The surface this binder covers lies mostly near the N-terminus of its target, an RNase III domain-containing protein from Prochlorothrix hollandica. It combines an aromatic loop with polar and charged residues on nearby helices. All structures and binding effects described here come from computation, not measurement.

The target sequence: MSLEQKLGYFFFDKNHLKRALYHPSFDGETELPEPPFDQVAYGVLGRSLLAAVVTEFALRSGCDTIETIAHQGAQILEPQRLQALQEDLCLEFYVKLSPAAKADGQSQDPTVLQETFEALVAAVYLDGGYSSMRRIVKHLLVDPVLGPTEAG

The starting binder, a 70-residue minibinder: SPERRAELAEELADRYAKAARQKGFNITPEDRERFRERLENSPDPDAGDPLVFDLLREVDPEGYERYANQ

Computed backbone of the complex, before any changes:
Amino acid sequence: MSLEQKLGYFFFDKNHLKRALYHPSFDGETELPEPPFDQVAYGVLGRSLLAAVVTEFALRSGCDTIETIAHQGAQILEPQRLQALQEDLCLEFYVKLSPAAKADGQSQDPTVLQETFEALVAAVYLDGGYSSMRRIVKHLLVDPVLGPTEAG
Amino acid sequence: SPERRAELAEELADRYAKAARQKGFNITPEDRERFRERLENSPDPDAGDPLVFDLLREVDPEGYERYANQ
Repeated sequence: MSLEQKLGYFFFDKNHLKRALYHPSFDGETELPEPPFDQVAYGVLGRSLLAAVVTEFALRSGCDTIETIAHQGAQILEPQRLQALQEDLCLEFYVKLSPAAKADGQSQDPTVLQETFEALVAAVYLDGGYSSMRRIVKHLLVDPVLGPTEAG
Repeated sequence: SPERRAELAEELADRYAKAARQKGFNITPEDRERFRERLENSPDPDAGDPLVFDLLREVDPEGYERYANQ
């Protein structure tokens, strides 16, 4: 399966997808028409979007205090679950790094792969809008914890 | 509204057909019309992208196989 099939999202503009996959170490030709030329800015945006979606679903599931929202958010974004998702998406094979960074094992570094996933979240948002990004995050991260049916 | 739904389906069908052609799919004008019809008649407004993968498999199965093996 392609990365788009694993995400459940078909990009209109492949440049958004490309940006999300270029690690800042990448020293080759990106073929991108304009900045940003790597995933960093997308990762910053994606982290914020991910938090917003997770918080929304915590609220919708009945959490109504700072503590309960934070607790449920931590369950959804539990590090071992994030690592399993990175593996299911095969992100280590899609992220583009320099030969030196690859030799150093960075393509398997959970921090690098999480930043890549967050950049993908932003890429979906920039390409398809908030609704598309929210659907992807719900399917990949929220539903396995809270169930696929949410009370409004 | 039905009119707004038809407008969105028309726009999305054009965008999906263009994106698919850029990814190497063979999308005919008849295939694009099939995209439009399926999108307009979808019972789930959030079904767009999963629906597109099914449509691509139907209209260009050889292209879909190449795409799926990337």

The binder's first, third and fourth helices gather around target Phe10, with the first also reaching Phe12. Each variant is built on the best design so far, the working design, and compared with it.

If you make A20I+F25Y, predicted binding drops sharply. Ala20, in the binder's first helix, rests against target Phe10, while loop residue Phe25 has no stable contact. Isoleucine may crowd the ring, but the variant has no reliable pose and neither mutation is isolated.

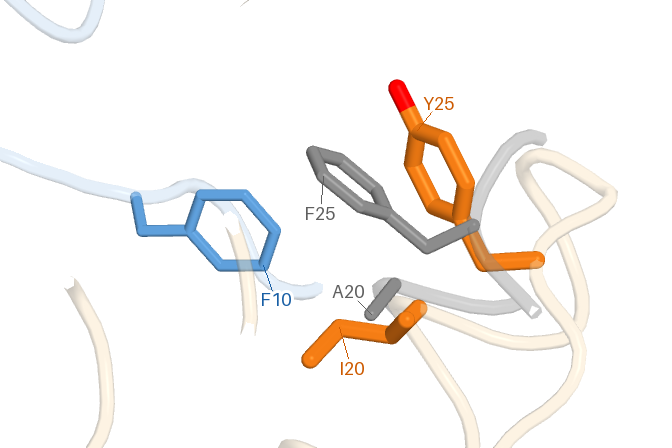
A20I+F25Y overlaid on the earlier pose near target Phe10, with old side chains gray, new ones orange and target residues blue. In every panel, a dashed line is a polar contact in that particular model; some don't hold up in repeat predictions, and the text doesn't count them.

Modelling Y16A suggests much poorer binding. Tyr16, also in the first helix, lies against target Phe10 and Phe12. A methyl group probably cannot replace that broad aromatic surface, and the complex becomes uncertain.

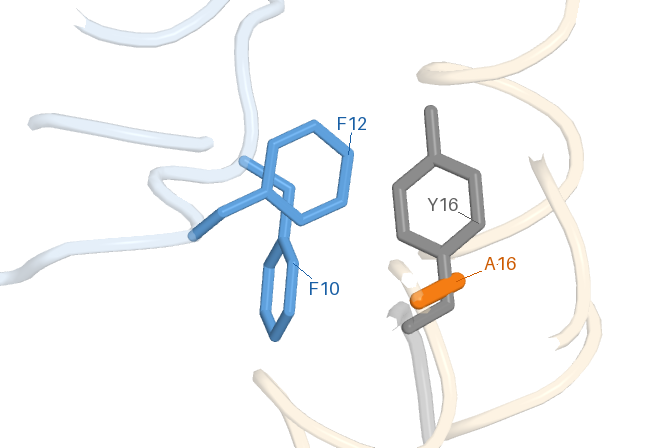
Y16A beside target Phe10 and Phe12.

Under D49P+Y67T, the interface is expected to become far weaker. Third-helix Asp49 touches target Tyr9 and forms a salt bridge with Arg135. Fourth-helix Tyr67 hydrogen-bonds to target Ser2 and Glu4 and lies across Gln5 and Phe10. Losing either the charge or the ring could explain why no convincing pose remains.

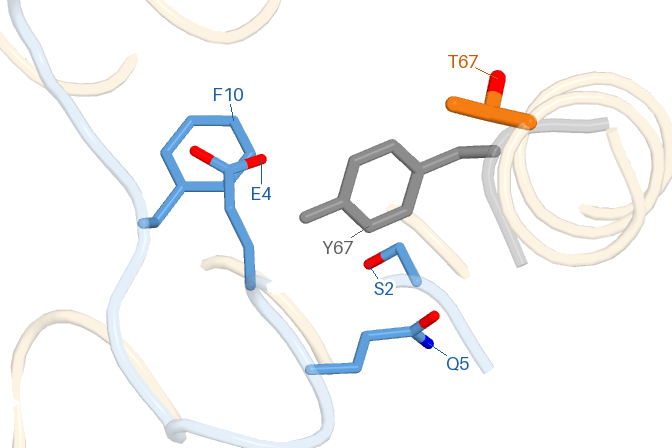
Y67T overlaid on the earlier pose, with target Ser2, Glu4, Gln5 and Phe10.

V52F+A68V is a large predicted loss. Third-helix Val52 touches target Phe10, and fourth-helix Ala68 makes a backbone hydrogen bond with target Met1. Both replacements add bulk that may not fit, though the model cannot place the variant well enough to tell.

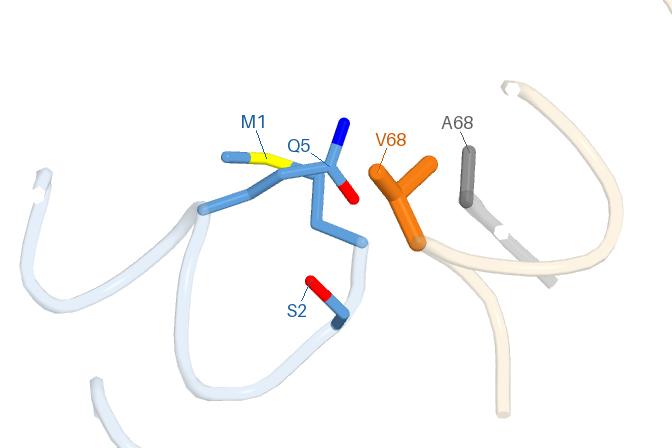
A68V overlaid on the earlier pose, with target Met1, Ser2 and Gln5.

Where K23Y+F25I is made, computed affinity falls. First-helix Lys23 pairs with target Glu4, touches Phe10 and hydrogen-bonds to the Phe11 backbone. Tyrosine gives up the charge, while isoleucine might disturb the binder's loop. Without a trustworthy pose, the cause stays open.

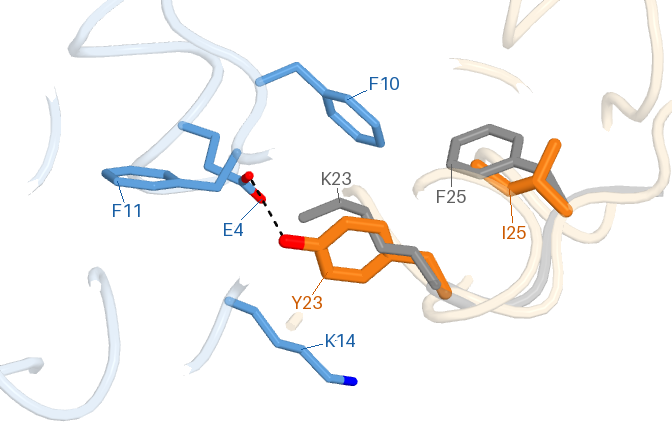
K23Y+F25I with target Glu4, Phe10, Phe11 and Lys14.

The predicted outcome for R15V+Y16L is a loss. Both first-helix residues originally cover target Phe12. Their smaller replacements are hydrophobic but may lack the reach, and the binding mode is unresolved.

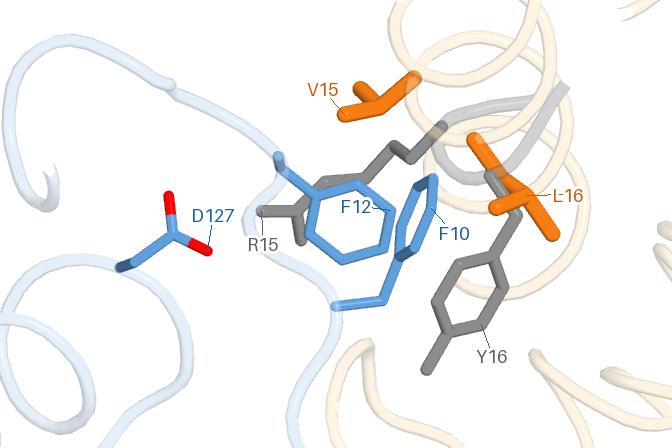
R15V+Y16L with target Phe10, Phe12 and Asp127.

If you make R15Y+Y67L, modelled binding goes down steeply. This swaps the arginine on target Phe12 for a ring, and removes the ring and hydroxyl facing the target's N-terminus. No dependable complex emerges to show which matters more.

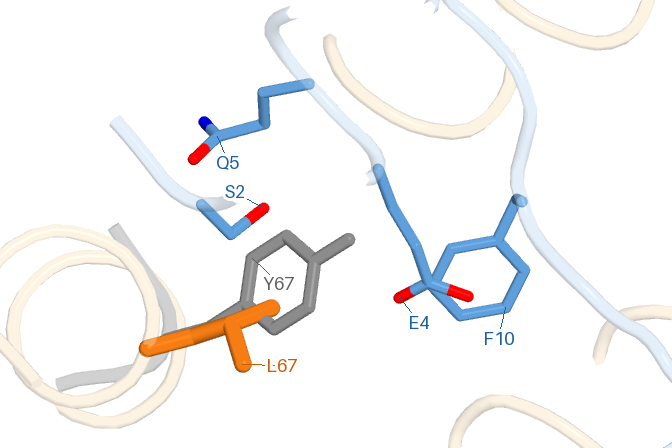
Y67L overlaid on the earlier pose, with target Ser2, Glu4, Gln5 and Phe10.

Modelling P50E+A68V suggests essentially unchanged binding. Third-helix Pro50 only grazes target Arg135, and glutamate finds no lasting partner. Val68 brushes target Met1, Ser2 and Gln5 without the old backbone hydrogen bond. Meanwhile, binder Asp49 gains a hydrogen bond to the Phe10 backbone, and binder Phe53 loses touch with Tyr9.

The working design stays as it is. Since valine is tolerated here, V52F looks the likelier cause of the V52F+A68V loss.

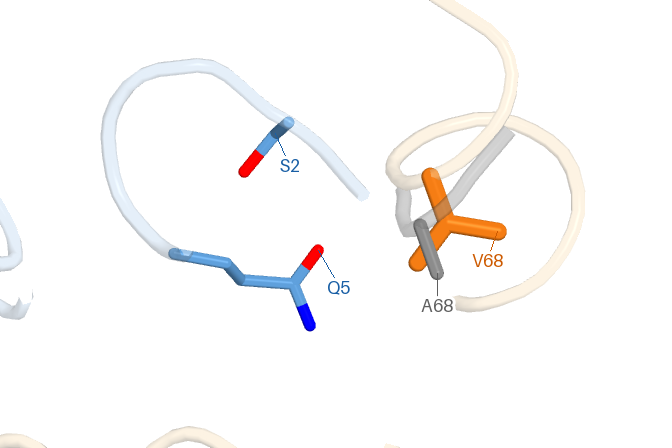
A68V beside target Ser2 and Gln5.

Under F53R+A68L, the computed interface becomes much weaker, with no clear pose. Third-helix Phe53 spans target Glu4, Gln5, Gly8, Tyr9 and Phe10. A flexible, charged arginine seems a poor substitute for that flat ring, although the larger residue at 68 may contribute.

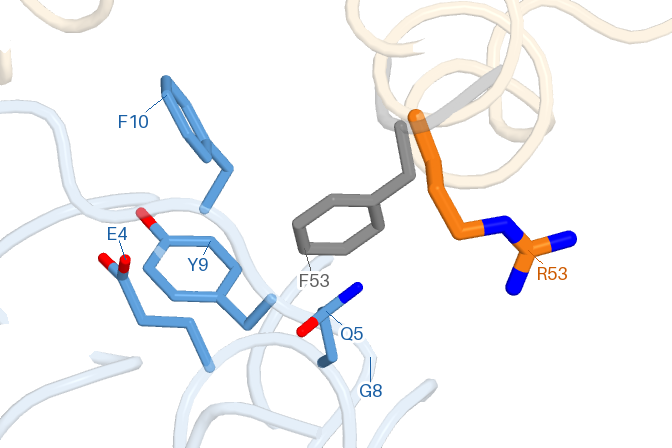
F53R overlaid on the earlier pose, with target Glu4, Gln5, Gly8, Tyr9 and Phe10.

R15F+D46L is a heavy loss for predicted binding. Arg15 leans on target Phe12, and third-helix Asp46 hydrogen-bonds through its backbone to target Arg135. Leucine could in principle keep a backbone bond, so the contacts do not readily explain why the pose becomes unreliable.

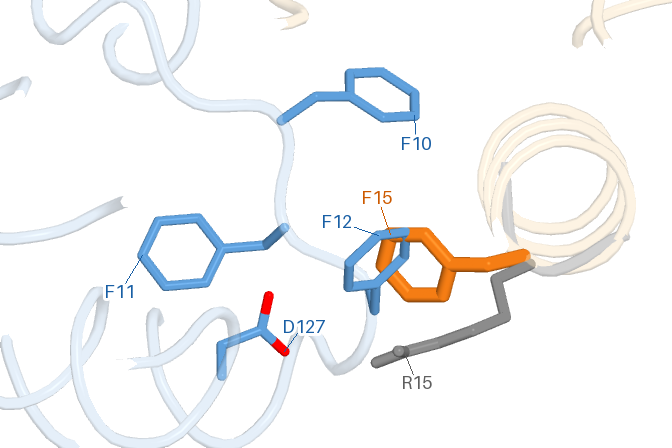
R15F overlaid on the earlier pose, with target Phe10, Phe11, Phe12 and Asp127.

Where K23D is made, predicted affinity climbs. The lysine's contacts with target Glu4, Phe10 and Phe11 give way to a salt bridge with target Lys14, which may outweigh having the like-charged Glu4 nearby.

The interface also shifts elsewhere. Binder Ala47 meets Phe12, and the backbone of binder Gly48 hydrogen-bonds to Arg135, while Asp49 loses its Tyr9 contact and its salt bridge. This variant becomes the working design.

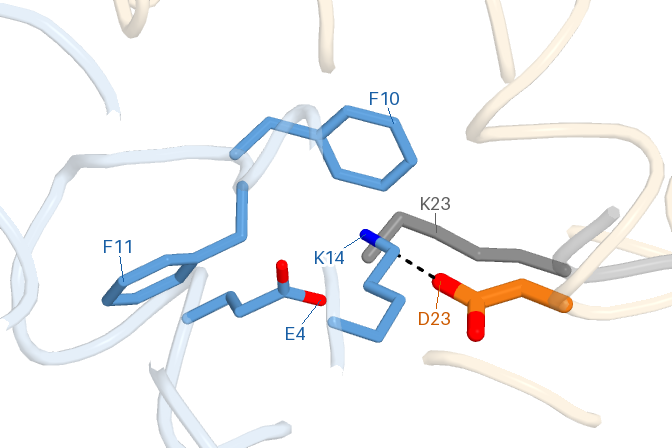
K23D with target Glu4, Phe10, Phe11 and Lys14.

The computed outcome for R4E+D49N is a gain. Position 4, in the binder's first helix, makes no stable contact before or after. Asp49 by now only skims target Arg135, whereas Asn49 settles against Tyr9 and Phe10 and hydrogen-bonds to the Phe10 backbone. A neutral amide plausibly suits this aromatic setting better than a charge, though R4E may also help. Both are carried forward.

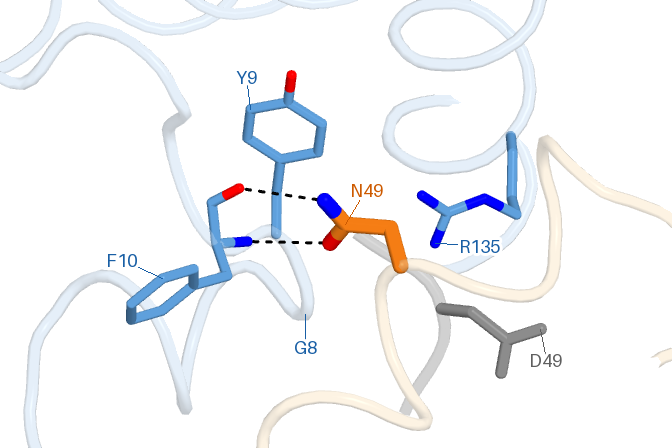
D49N with target Gly8, Tyr9, Phe10 and Arg135.

If you make S42L+L55F, predicted binding goes up. Neither loop position 42 nor third-helix position 55 holds a contact with the target, before or after, so the contacts offer no explanation. Better packing within the binder is one possibility. Both join the working design.

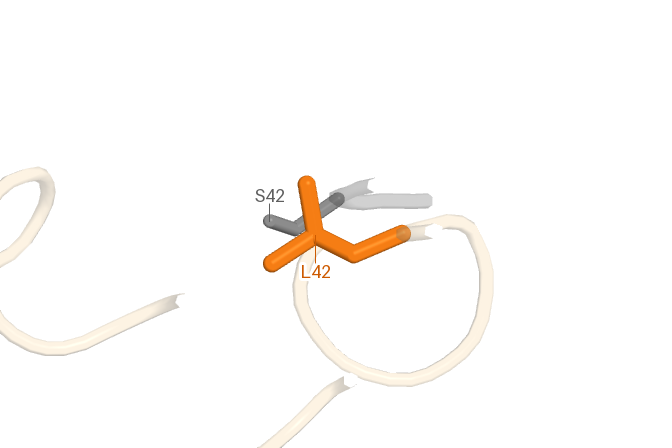
S42L, with no target residue near enough to draw.

Modelling L12M+Y67F suggests poorer binding. First-helix Met12 lies against target Phe12, which leucine only grazed. Phe67 keeps tyrosine's packing but loses the hydrogen bonds to target Ser2 and Glu4. The missing hydroxyl is the likelier cause, though it is not tested alone.

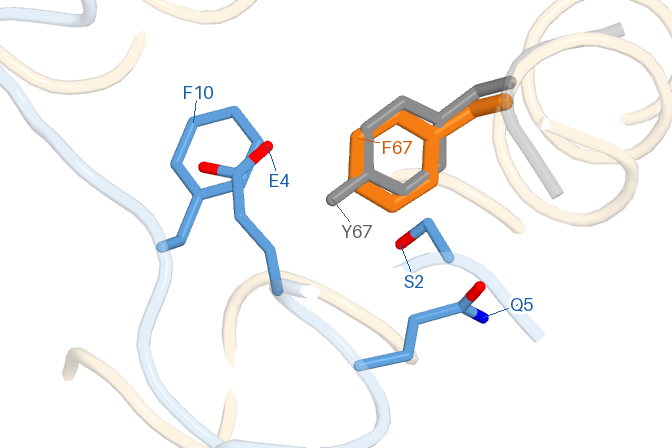
Y67F with target Ser2, Glu4, Gln5 and Phe10.

Under A19Y+N49S, the interface is expected to weaken greatly. First-helix Ala19 nestles against target Phe10 and Phe12, where tyrosine may not fit. Serine may also be too short to reproduce Asn49's hold on the target loop. No firm pose is available to separate these ideas.

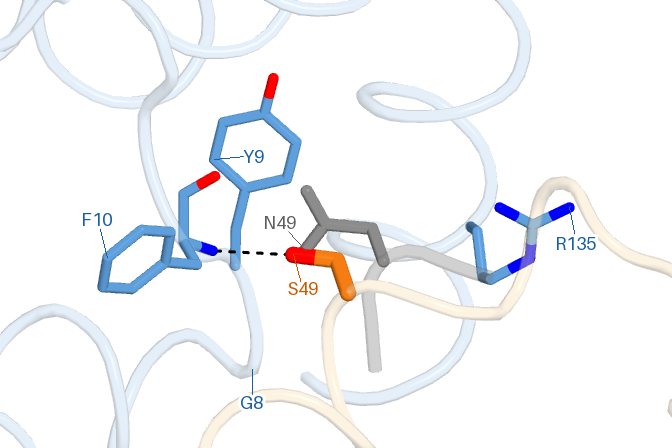
N49S with target Gly8, Tyr9, Phe10 and Arg135.

A19H+Y67K is a large predicted loss, again with an uncertain pose. Another ring replaces the small Ala19. Lysine at 67 could in principle pair with target Glu4, but it lacks tyrosine's flat packing surface. Either mutation could be responsible.

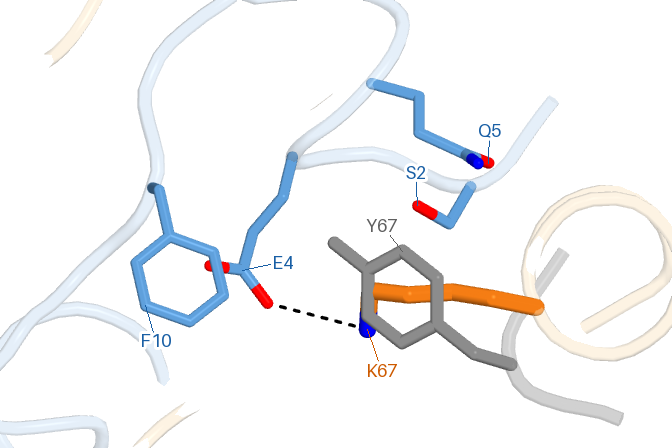
Y67K with target Ser2, Glu4, Gln5 and Phe10.

Where D23Y is made, computed affinity declines. Tyr23 hydrogen-bonds to target Glu4 and touches Phe10 and Lys14, but the salt bridge is gone. Binder Asp46 regains its backbone bond to Arg135, while Ala19 loses contact with Phe10. Since aspartate outperforms both lysine and tyrosine here, pairing with Lys14 appears to be worth more than their other contacts.

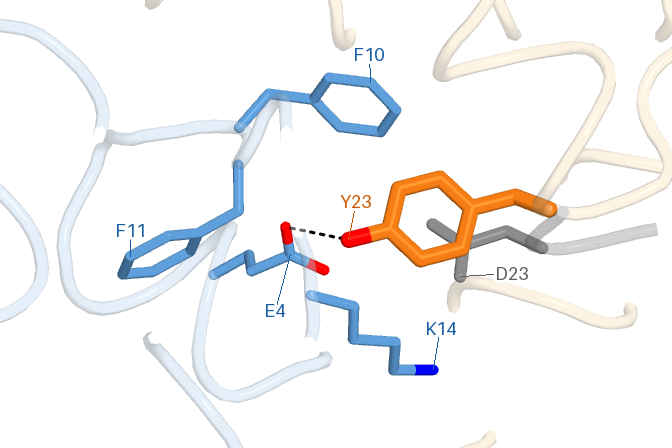
D23Y with target Glu4, Phe10, Phe11 and Lys14.

The predicted outcome for Y67L is a large loss. Leucine only brushes target Ser2, giving up tyrosine's hydrogen bonds and its packing against Glu4, Gln5 and Phe10. This single mutation shows how much the position matters, and it could account for the earlier R15Y+Y67L result.

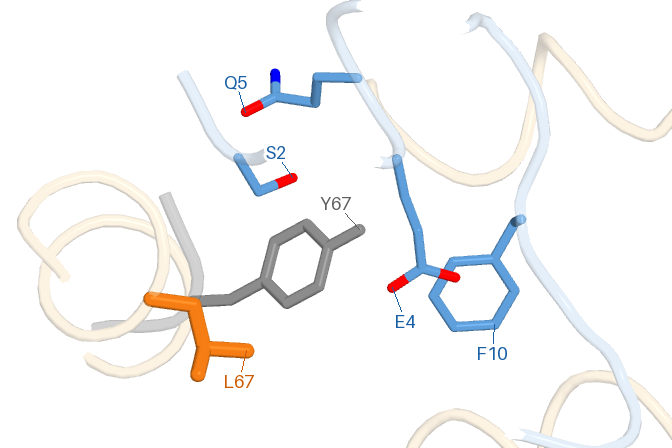
Y67L with target Ser2, Glu4, Gln5 and Phe10.

The best design overall carries R4E+K23D+S42L+D49N+L55F. It is predicted to bind far better than the starting binder, with a confidently modelled interface.

Its sequence: SPEERAELAEELADRYAKAARQDGFNITPEDRERFRERLENLPDPDAGNPLVFDFLREVDPEGYERYANQ

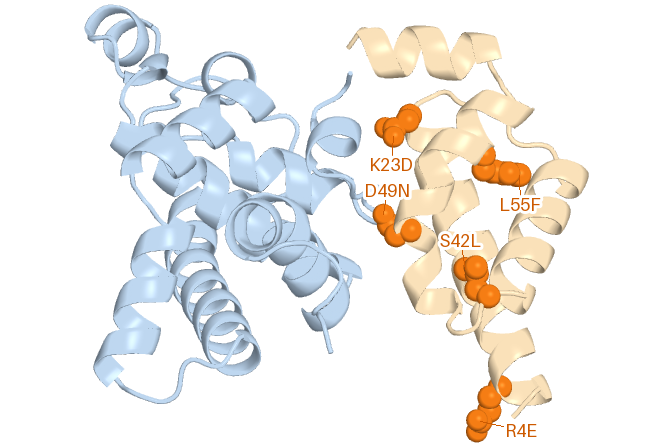
The final complex, with the target pale blue, the binder pale orange and side chains that differ from the start as orange spheres.

Against this target, the predictions favor a close-fitting, largely nonpolar cradle for Phe10 and Phe12. The binder supplies it through Arg15, Tyr16, Ala19, Val52, Phe53 and Leu56. Single mutations support keeping a large side chain at 16 and tyrosine at 67, whose ring and hydroxyl, alongside Tyr64, engage the target's N-terminal helix and the residues beside it. Evidence for keeping arginine at 15, an aromatic at 53 and compact residues at 19, 20 and 52 comes only from paired mutations.

Around that core, the predictions favor aspartate at 23 to meet target Lys14 and, less certainly, asparagine at 49 to reach the Phe10 backbone. Binder positions 50 and 68 appear more forgiving, and changes away from the interface can also help. They weigh against trimming the binder's interface aromatics, putting rings where small residues sit against the target's phenylalanines, and trading the Lys14 salt bridge for extra packing.